Interviewer: The target is a carrier domain-containing protein from Eubacteriales: MIEQIEKNEKLDVVENEVKKAIEANLDMLYSDIRPDLDLSSINIDSMSFIKICASLETTFNFIFDDEMLAISSFKTLEDFISYVKSRAQI

The starting nanobody, numbered sequentially along its chain, is: QVQLVESGGGLVQAGGSLRLSCAASRSIDRIIRMGWYRQAPGKQRELVADIFLDAPPRYADSVKGRFTIARDNAKNTAYLQMNSLKPEDTAVYYCNALDLQNLVNGLWGQGTQVTVSS

This is the structural model for those sequences.
């Protein structure tokens, strides 16, 4: 029970940091940054997305696969968060 | 088209220093990540250090405190200062750069041999 609660809290941290990085680099309200957000539907430029990726690499001390530095590699925000969770050692 | 020209490898005794250079033919502002990998015989290529945009530099655990990566924007050059070299650092060192316009195909230098004798 306690170990599962701590693991869930760490996974929530990843989601929150991803949302913060998006809010800091895009003109979006935090409340509009939902897991089902279709990333292909927002017209984000490549440099803004790469800045988000660089922020997350620093926060979670990992390296993006080169091909994952393109927003077209992800369909939804949940897909992106899942990728970050898989690379962050939580 | 970006071209990578690297230099600075060689033979050095353990405890010595080397400085590797990697010059890009275009503005560094288009290159979003630039760094160094190494490959020893029979081993997989591994990241040594890189600079990603304006983030703090990153280092492999095995080189932290001994190696320093730096960028000189005036010269469009990245450097790897390698201090306190060990025989384990013997490898071919490759410069790598990731161009914003082609994220699928990163650019690689030809490699420079670093040999650290005991």
């Amino acid at each position: 029970m306690i170990e599962q609660i701590e693991k869930n809290e760490k996974l929530d941290v990843v989601e929150n940091e991803v949302k913060k990085a998006i809010e800091a680099n895009l003109d979006m309200l935090y409340s509009d940054i939902r897991p089902d957000l279709d990333l292909s539907s927002i017209n984000i430029d490549s440099m803004s997305f790469i800045k988000i990726c660089a922020s997350l690499e620093t926060t979670f001390n990992f390296i993006f696969d080169d091909e994952m530095l393109a927003i077209s590699s992800f369909k939804t925000l949940e897909d992106f968060i899942s990728y970050v969770k898989s690379r962050a050692q939580i | 088209q970006v071209q990578l020209v690297e230099s600075g490898g060689g033979l050095v005794q353990a405890g010595g220093s080397l400085r590797l250079s990697c010059a890009a033919s275009r503005s560094i502002d288009r290159i979003i990540r630039m760094g160094w990998y190494r490959q020893a015989p029979g081993k997989q290529r591994e990241l040594v250090a890189d600079i990603f945009l304006d983030a703090p530099p990153r280092y492999a655990d095995s080189v932290k405190g001994r190696f320093t990566i730096a960028r000189d924007n005036a010269k469009n050059t990245a450097y790897l200062q390698m201090n306190s070299l060990k025989p384990e650092d013997t490898a071919v060192y490759y410069c790598n750069a990731l161009d914003l316009q082609n994220l699928v195909n990163g650019l690689w230098g030809q490699g420079t041999q670093v040999t650290v004798s005991s």

Designer: The structures and changes in binding discussed here are all predictions, not measurements.

Interviewer: The first trial is L to Y at position 53, in CDR2, where the leucine rests against the target's M47, I50 and K51. What happens?

Designer: Predicted binding is improved, and this becomes the template, the design that further substitutions are made on. Tyrosine keeps the same partners, while the binder's F52 gains contact with target C53, and its L100 with target I50. The benefit may come from these adjustments elsewhere, although framework L47 loses target I63.

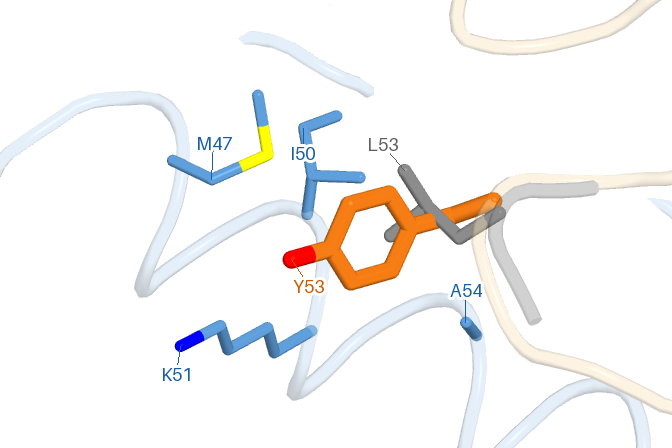
L to Y at position 53, with the old side chain gray, the new one orange and target M47, I50, K51 and A54 blue. Throughout, dashed lines are the polar contacts of just the one model drawn; the text goes by what most predictions agree on, which may be fewer bonds.

Interviewer: Next door, F52 touches the target's I50, C53, A54, E57 and L69. What about F to L at position 52?

Designer: Computed binding goes down, so the template stays. Leucine holds on to target I50, A54 and E57 but misses C53 and L69, suggesting that in this setting it fills the patch less completely.

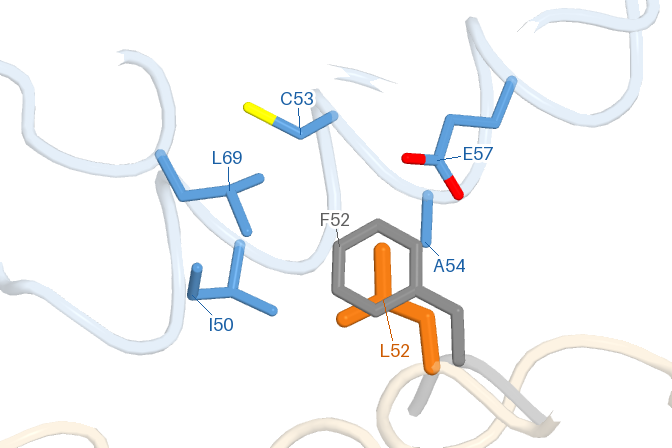
F to L at position 52, beside target I50, C53, A54, E57 and L69.

Interviewer: And R to V at position 58? This CDR2 arginine hydrogen-bonds to the backbone of target F62 and lies against I63.

Designer: It is predicted to weaken binding greatly and is set aside. No reliable bound arrangement emerges. Valine's side chain cannot make that hydrogen bond, and perhaps nothing in this template compensates.

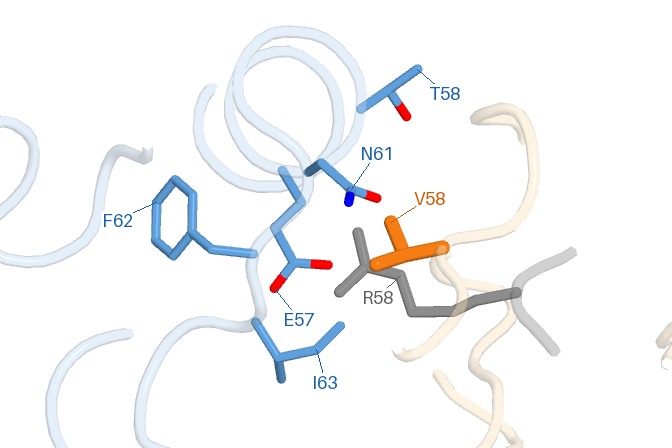
R to V at position 58, near target E57, T58, N61, F62 and I63.

Interviewer: The next trial combines R to S at position 30, F to L at position 52 and R to V at position 58. R30, in CDR1, has no lasting target contact, and the other two have the partners just described.

Designer: Predicted affinity rises, and all three enter the template. S30 makes no lasting contact either. L52 now reaches all of phenylalanine's partners, and V58 sits against target E57, N61, F62 and I63. The binder's R33 gains a salt bridge to target D66 and a hydrogen bond to the F64 backbone, and its L47 regains target I63.

Two substitutions that were unfavorable alone thus belong to a favorable combination. Perhaps the smaller side chains together let the surfaces settle differently, but none of the three can take the credit individually.

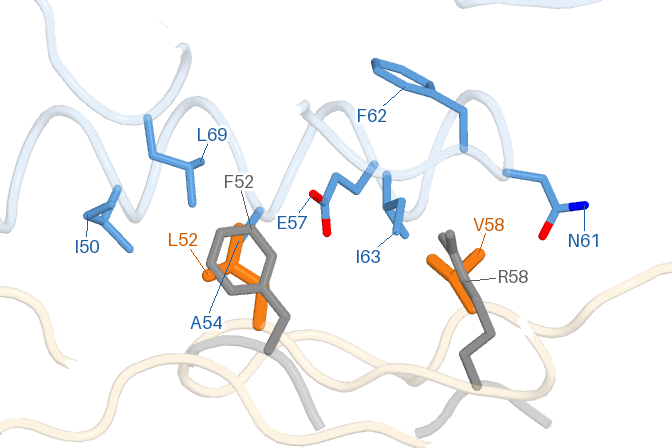
F to L at position 52 and R to V at position 58, with target I50, A54, E57, N61, F62, I63 and L69.

Interviewer: R33, in CDR1, now pairs with target E57 and D66 and bonds to the F64 backbone. How does R to N at position 33 fare?

Designer: Predicted binding is sharply reduced, with no dependable placement on the target, so arginine stays. Asparagine is uncharged and probably too short to bridge the two acidic side chains.

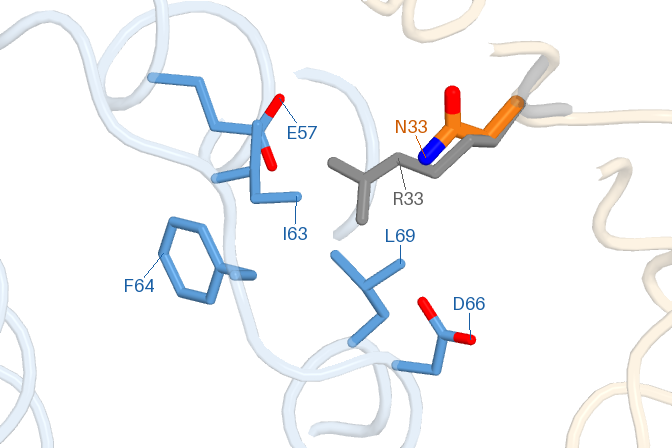
R to N at position 33, overlaid on the template's pose, with target E57, F64 and D66.

Interviewer: What about Y to L at position 59, a CDR2 residue that only grazes target N61?

Designer: That is predicted to be neutral, and the template keeps tyrosine. Leucine brushes N61 just as lightly, which suggests a peripheral position. A backbone hydrogen bond from binder P56 to target T58 disappears without evident cost.

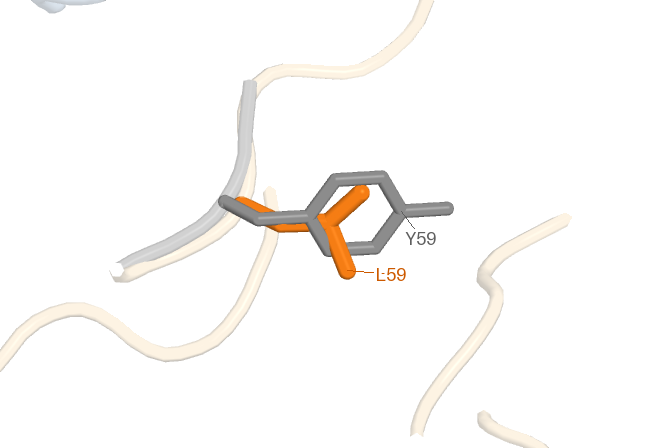
Y to L at position 59, with no target residue close enough to be drawn.

Interviewer: Now come Y to A at position 53, A to G at position 55 and Y to D at position 59. On the target, Y53 covers M47, I50 and K51, A55 touches A54, and Y59 skims N61.

Designer: Together they are predicted to be strongly deleterious and are dropped. The complex has no trustworthy geometry. Trimming positions 53 and 55 plausibly removes nonpolar packing, while glycine adds flexibility and aspartate adds charge, but their effects cannot be separated.

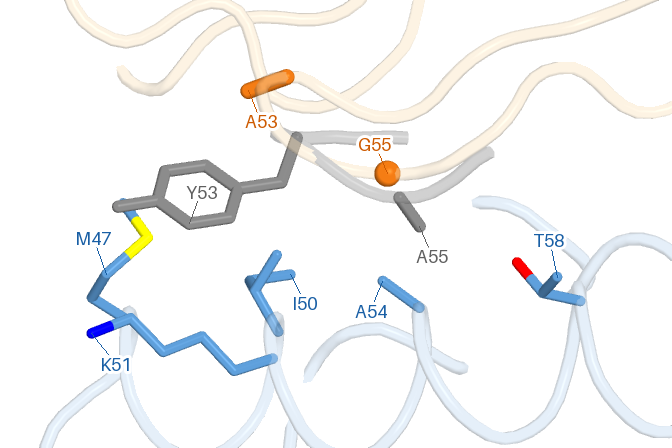
Y to A at position 53 and A to G at position 55, overlaid on the template's pose, with target M47, I50, K51, A54 and T58.

Interviewer: What does L to R at position 52 do? The leucine lies among target I50, C53, A54, E57 and L69.

Designer: Predicted affinity falls steeply, and leucine is retained. No convincing binding mode appears. Although target E57 offers an opposite charge, the patch is mostly nonpolar and probably accommodates a long, charged side chain poorly.

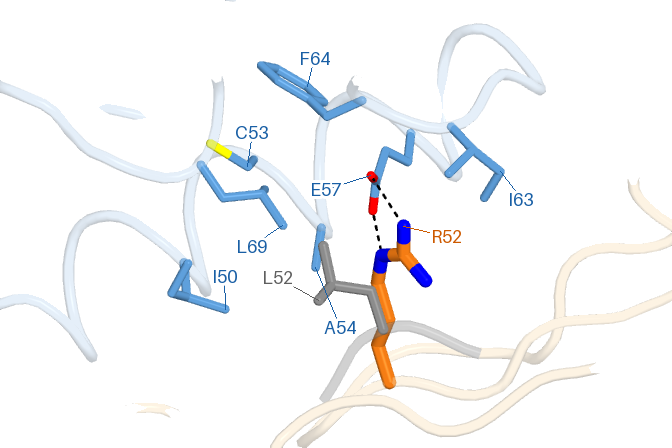
L to R at position 52, among target I50, C53, A54, E57, I63, F64 and L69.

Interviewer: And L to A at position 52, starting from those same contacts?

Designer: Computed binding goes far down, leaving the template as it is. The bound arrangement is again uncertain. Alanine is nonpolar, but its methyl group is likely too small to span the patch.

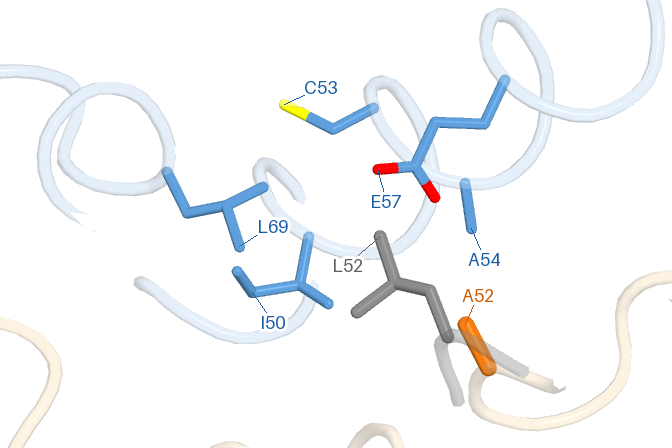
L to A at position 52, facing target I50, C53, A54, E57 and L69.

Interviewer: In CDR3, L98 leans on target D66. What comes of L to V at position 98?

Designer: Predicted binding is essentially unchanged, and the substitution is not carried forward. Valine still touches D66, so leucine's extra length seems unnecessary for this contact.

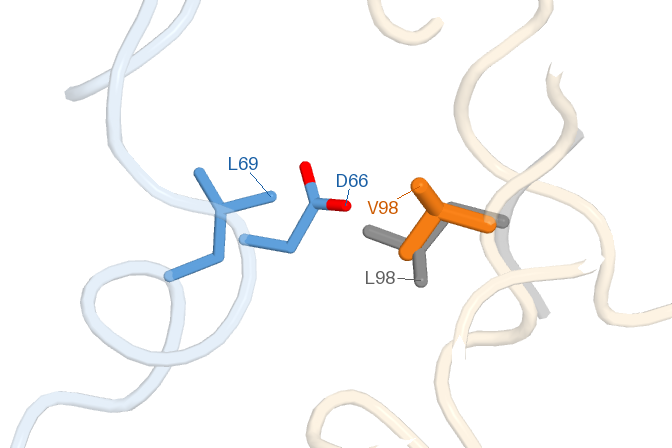
L to V at position 98, near target D66 and L69.

Interviewer: Also in CDR3 is L to R at position 103, where leucine meets the target's L69 and A70.

Designer: This is predicted to weaken binding severely, so L103 remains. The nanobody cannot be placed with confidence. Both target partners are nonpolar, and arginine would presumably give up water there with no opposite charge in return.

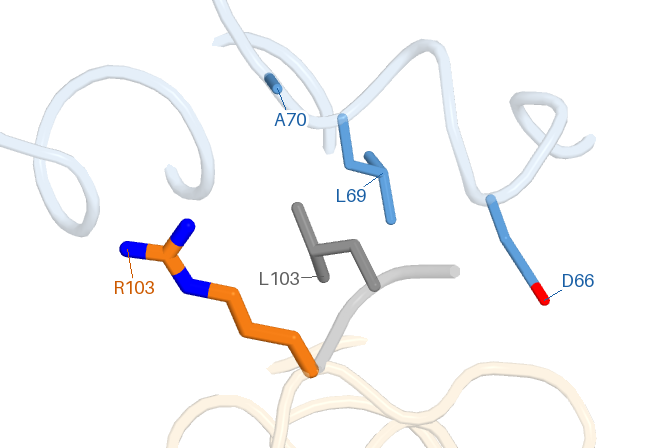
L to R at position 103, overlaid on the template's pose, with target D66, L69 and A70.

Interviewer: Another trial joins L to F at position 52, Y to S at position 53 and D to S at position 99. L52 and Y53 cover their adjoining patches around target I50, while D99, in CDR3, has no consistent partner.

Designer: Predicted binding is greatly reduced, and none is kept. There is no reliable complex to read contacts from. Serine may sacrifice packing at 53, and phenylalanine may fit poorly at 52, but this trial cannot apportion the loss.

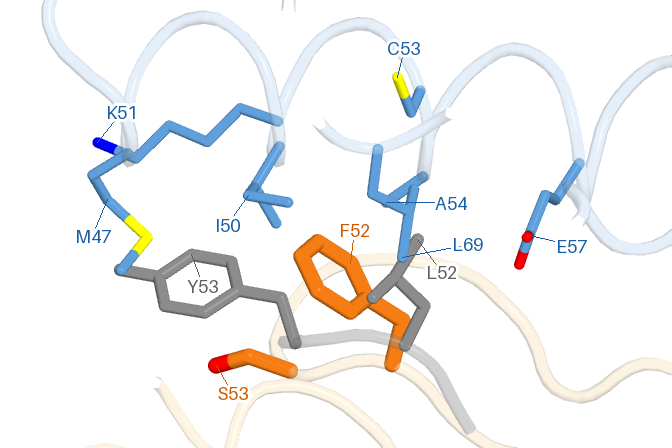
L to F at position 52 and Y to S at position 53, overlaid on the template's pose, with target M47, I50, K51, C53, A54, E57 and L69.

Interviewer: What about L to F at position 52 alone, replacing the leucine that touches target I50, C53, A54, E57 and L69?

Designer: It is predicted to be highly deleterious, so leucine stays. Phenylalanine touches the same residues, but the binder's R33 loses its salt bridge to target D66 and its bond to the F64 backbone. The ring was preferred when the binder had R30 and R58. With S30 and V58, its bulk may prevent the fit that lets R33 engage fully.

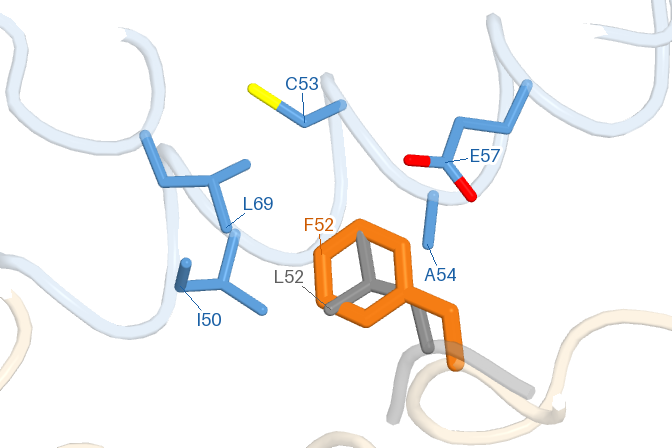
L to F at position 52, against target I50, C53, A54, E57 and L69.

Interviewer: Next is P to H at position 56. This CDR2 proline rests on target T58 and hydrogen-bonds to it through the backbone.

Designer: Predicted affinity falls, and proline is kept. Histidine still touches T58, but the hydrogen bond is gone. That bond also vanished in the neutral trial at position 59, so it is unlikely to be the whole explanation. Proline's rigidity may help shape the loop.

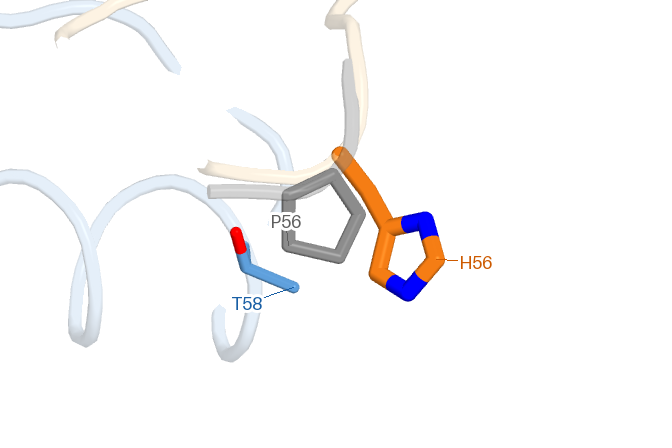
P to H at position 56, beside target T58.

Interviewer: How about R to Y at position 33, where arginine links target E57, D66 and the F64 backbone?

Designer: Computed binding goes down sharply, with no credible docked arrangement, and the template stands. Tyrosine is large and can donate a hydrogen bond, but that apparently cannot replace a positive charge between two acids.

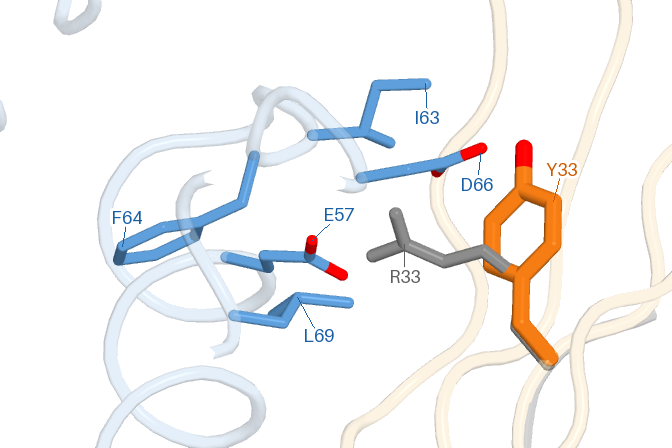
R to Y at position 33, overlaid on the template's pose, with target E57, F64 and D66.

Interviewer: And Y to L at position 53? The tyrosine lies across target M47, I50 and K51.

Designer: Restoring leucine is predicted to strengthen binding, and this becomes the template. It keeps the same partners, while binder L100 loses target S46 and I50, so the contacts do not explain the gain. The preference is the reverse of the first trial's, presumably because of the intervening substitutions at 30, 52 and 58.

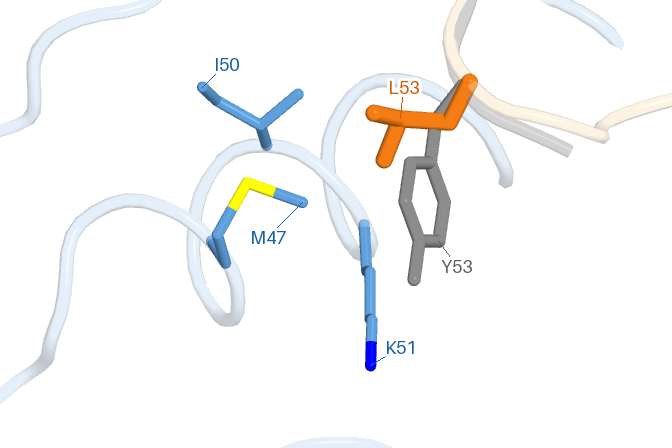
Y to L at position 53, against target M47, I50 and K51.

Interviewer: On that template, what does R to Q at position 33 do? Arginine still holds target E57, D66 and the F64 backbone.

Designer: Predicted affinity falls a long way, so the substitution is rejected. No well-defined complex results. Glutamine reaches farther than asparagine, yet all the replacements tried here are uncharged, which points to a need for arginine's charge, probably along with its reach.

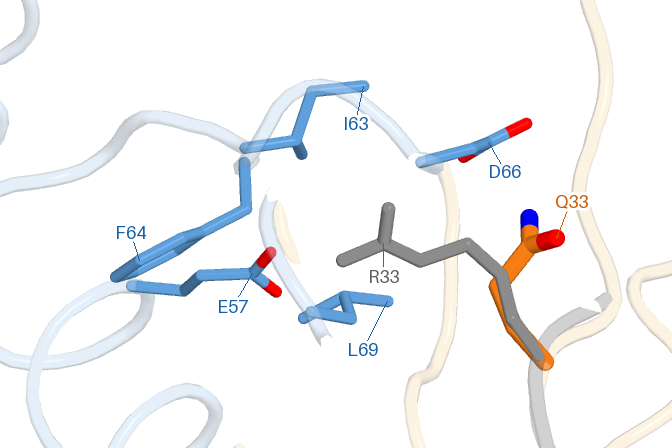
R to Q at position 33, overlaid on the template's pose, with target E57, F64 and D66.

Interviewer: Which design is best overall?

Designer: The best in these predictions is: QVQLVESGGGLVQAGGSLRLSCAASRSIDSIIRMGWYRQAPGKQRELVADILLDAPPVYADSVKGRFTIARDNAKNTAYLQMNSLKPEDTAVYYCNALDLQNLVNGLWGQGTQVTVSS

It differs from the start by R to S at position 30, F to L at position 52 and R to V at position 58. Its predicted binding is greatly improved, though the modelled interface is only moderately certain.

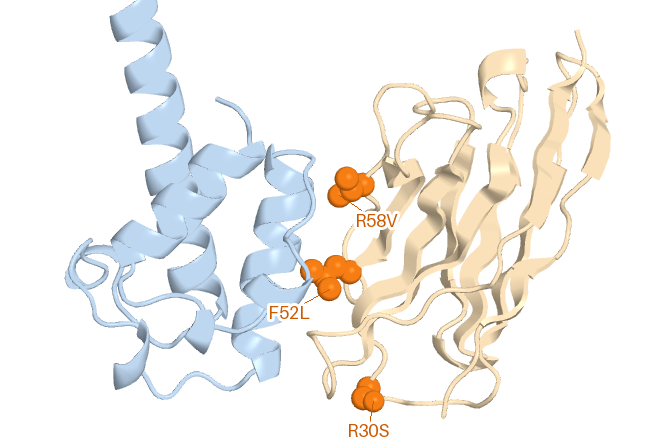
The whole final complex, with the target pale blue, the binder pale orange and side chains that differ from the start as orange spheres.

Interviewer: What does this target want from a binder?

Designer: The predictions favor a charged anchor beside well-fitted nonpolar packing. The anchor is the binder's R33, joining target E57, D66 and the F64 backbone. For packing, they favor leucines at 52 and 53 against the helical surface around target I50, leucine at 103 against target L69 and A70, and proline at 56 beside target T58. Valine at 58 and leucine at 52 are favored as a set with S30, though neither is when introduced alone. Positions 59 and 98 each tolerate the nonpolar replacement tried.

They disfavor removing the charge at 33, putting arginine at 52 or 103, and shrinking 52 to alanine. Small residues at 53 also look risky, though they appear only in combinations. Between leucine and an aromatic ring at 52 or 53, the predicted preference depends on the rest of the binder, so it is worth retesting whenever nearby positions change.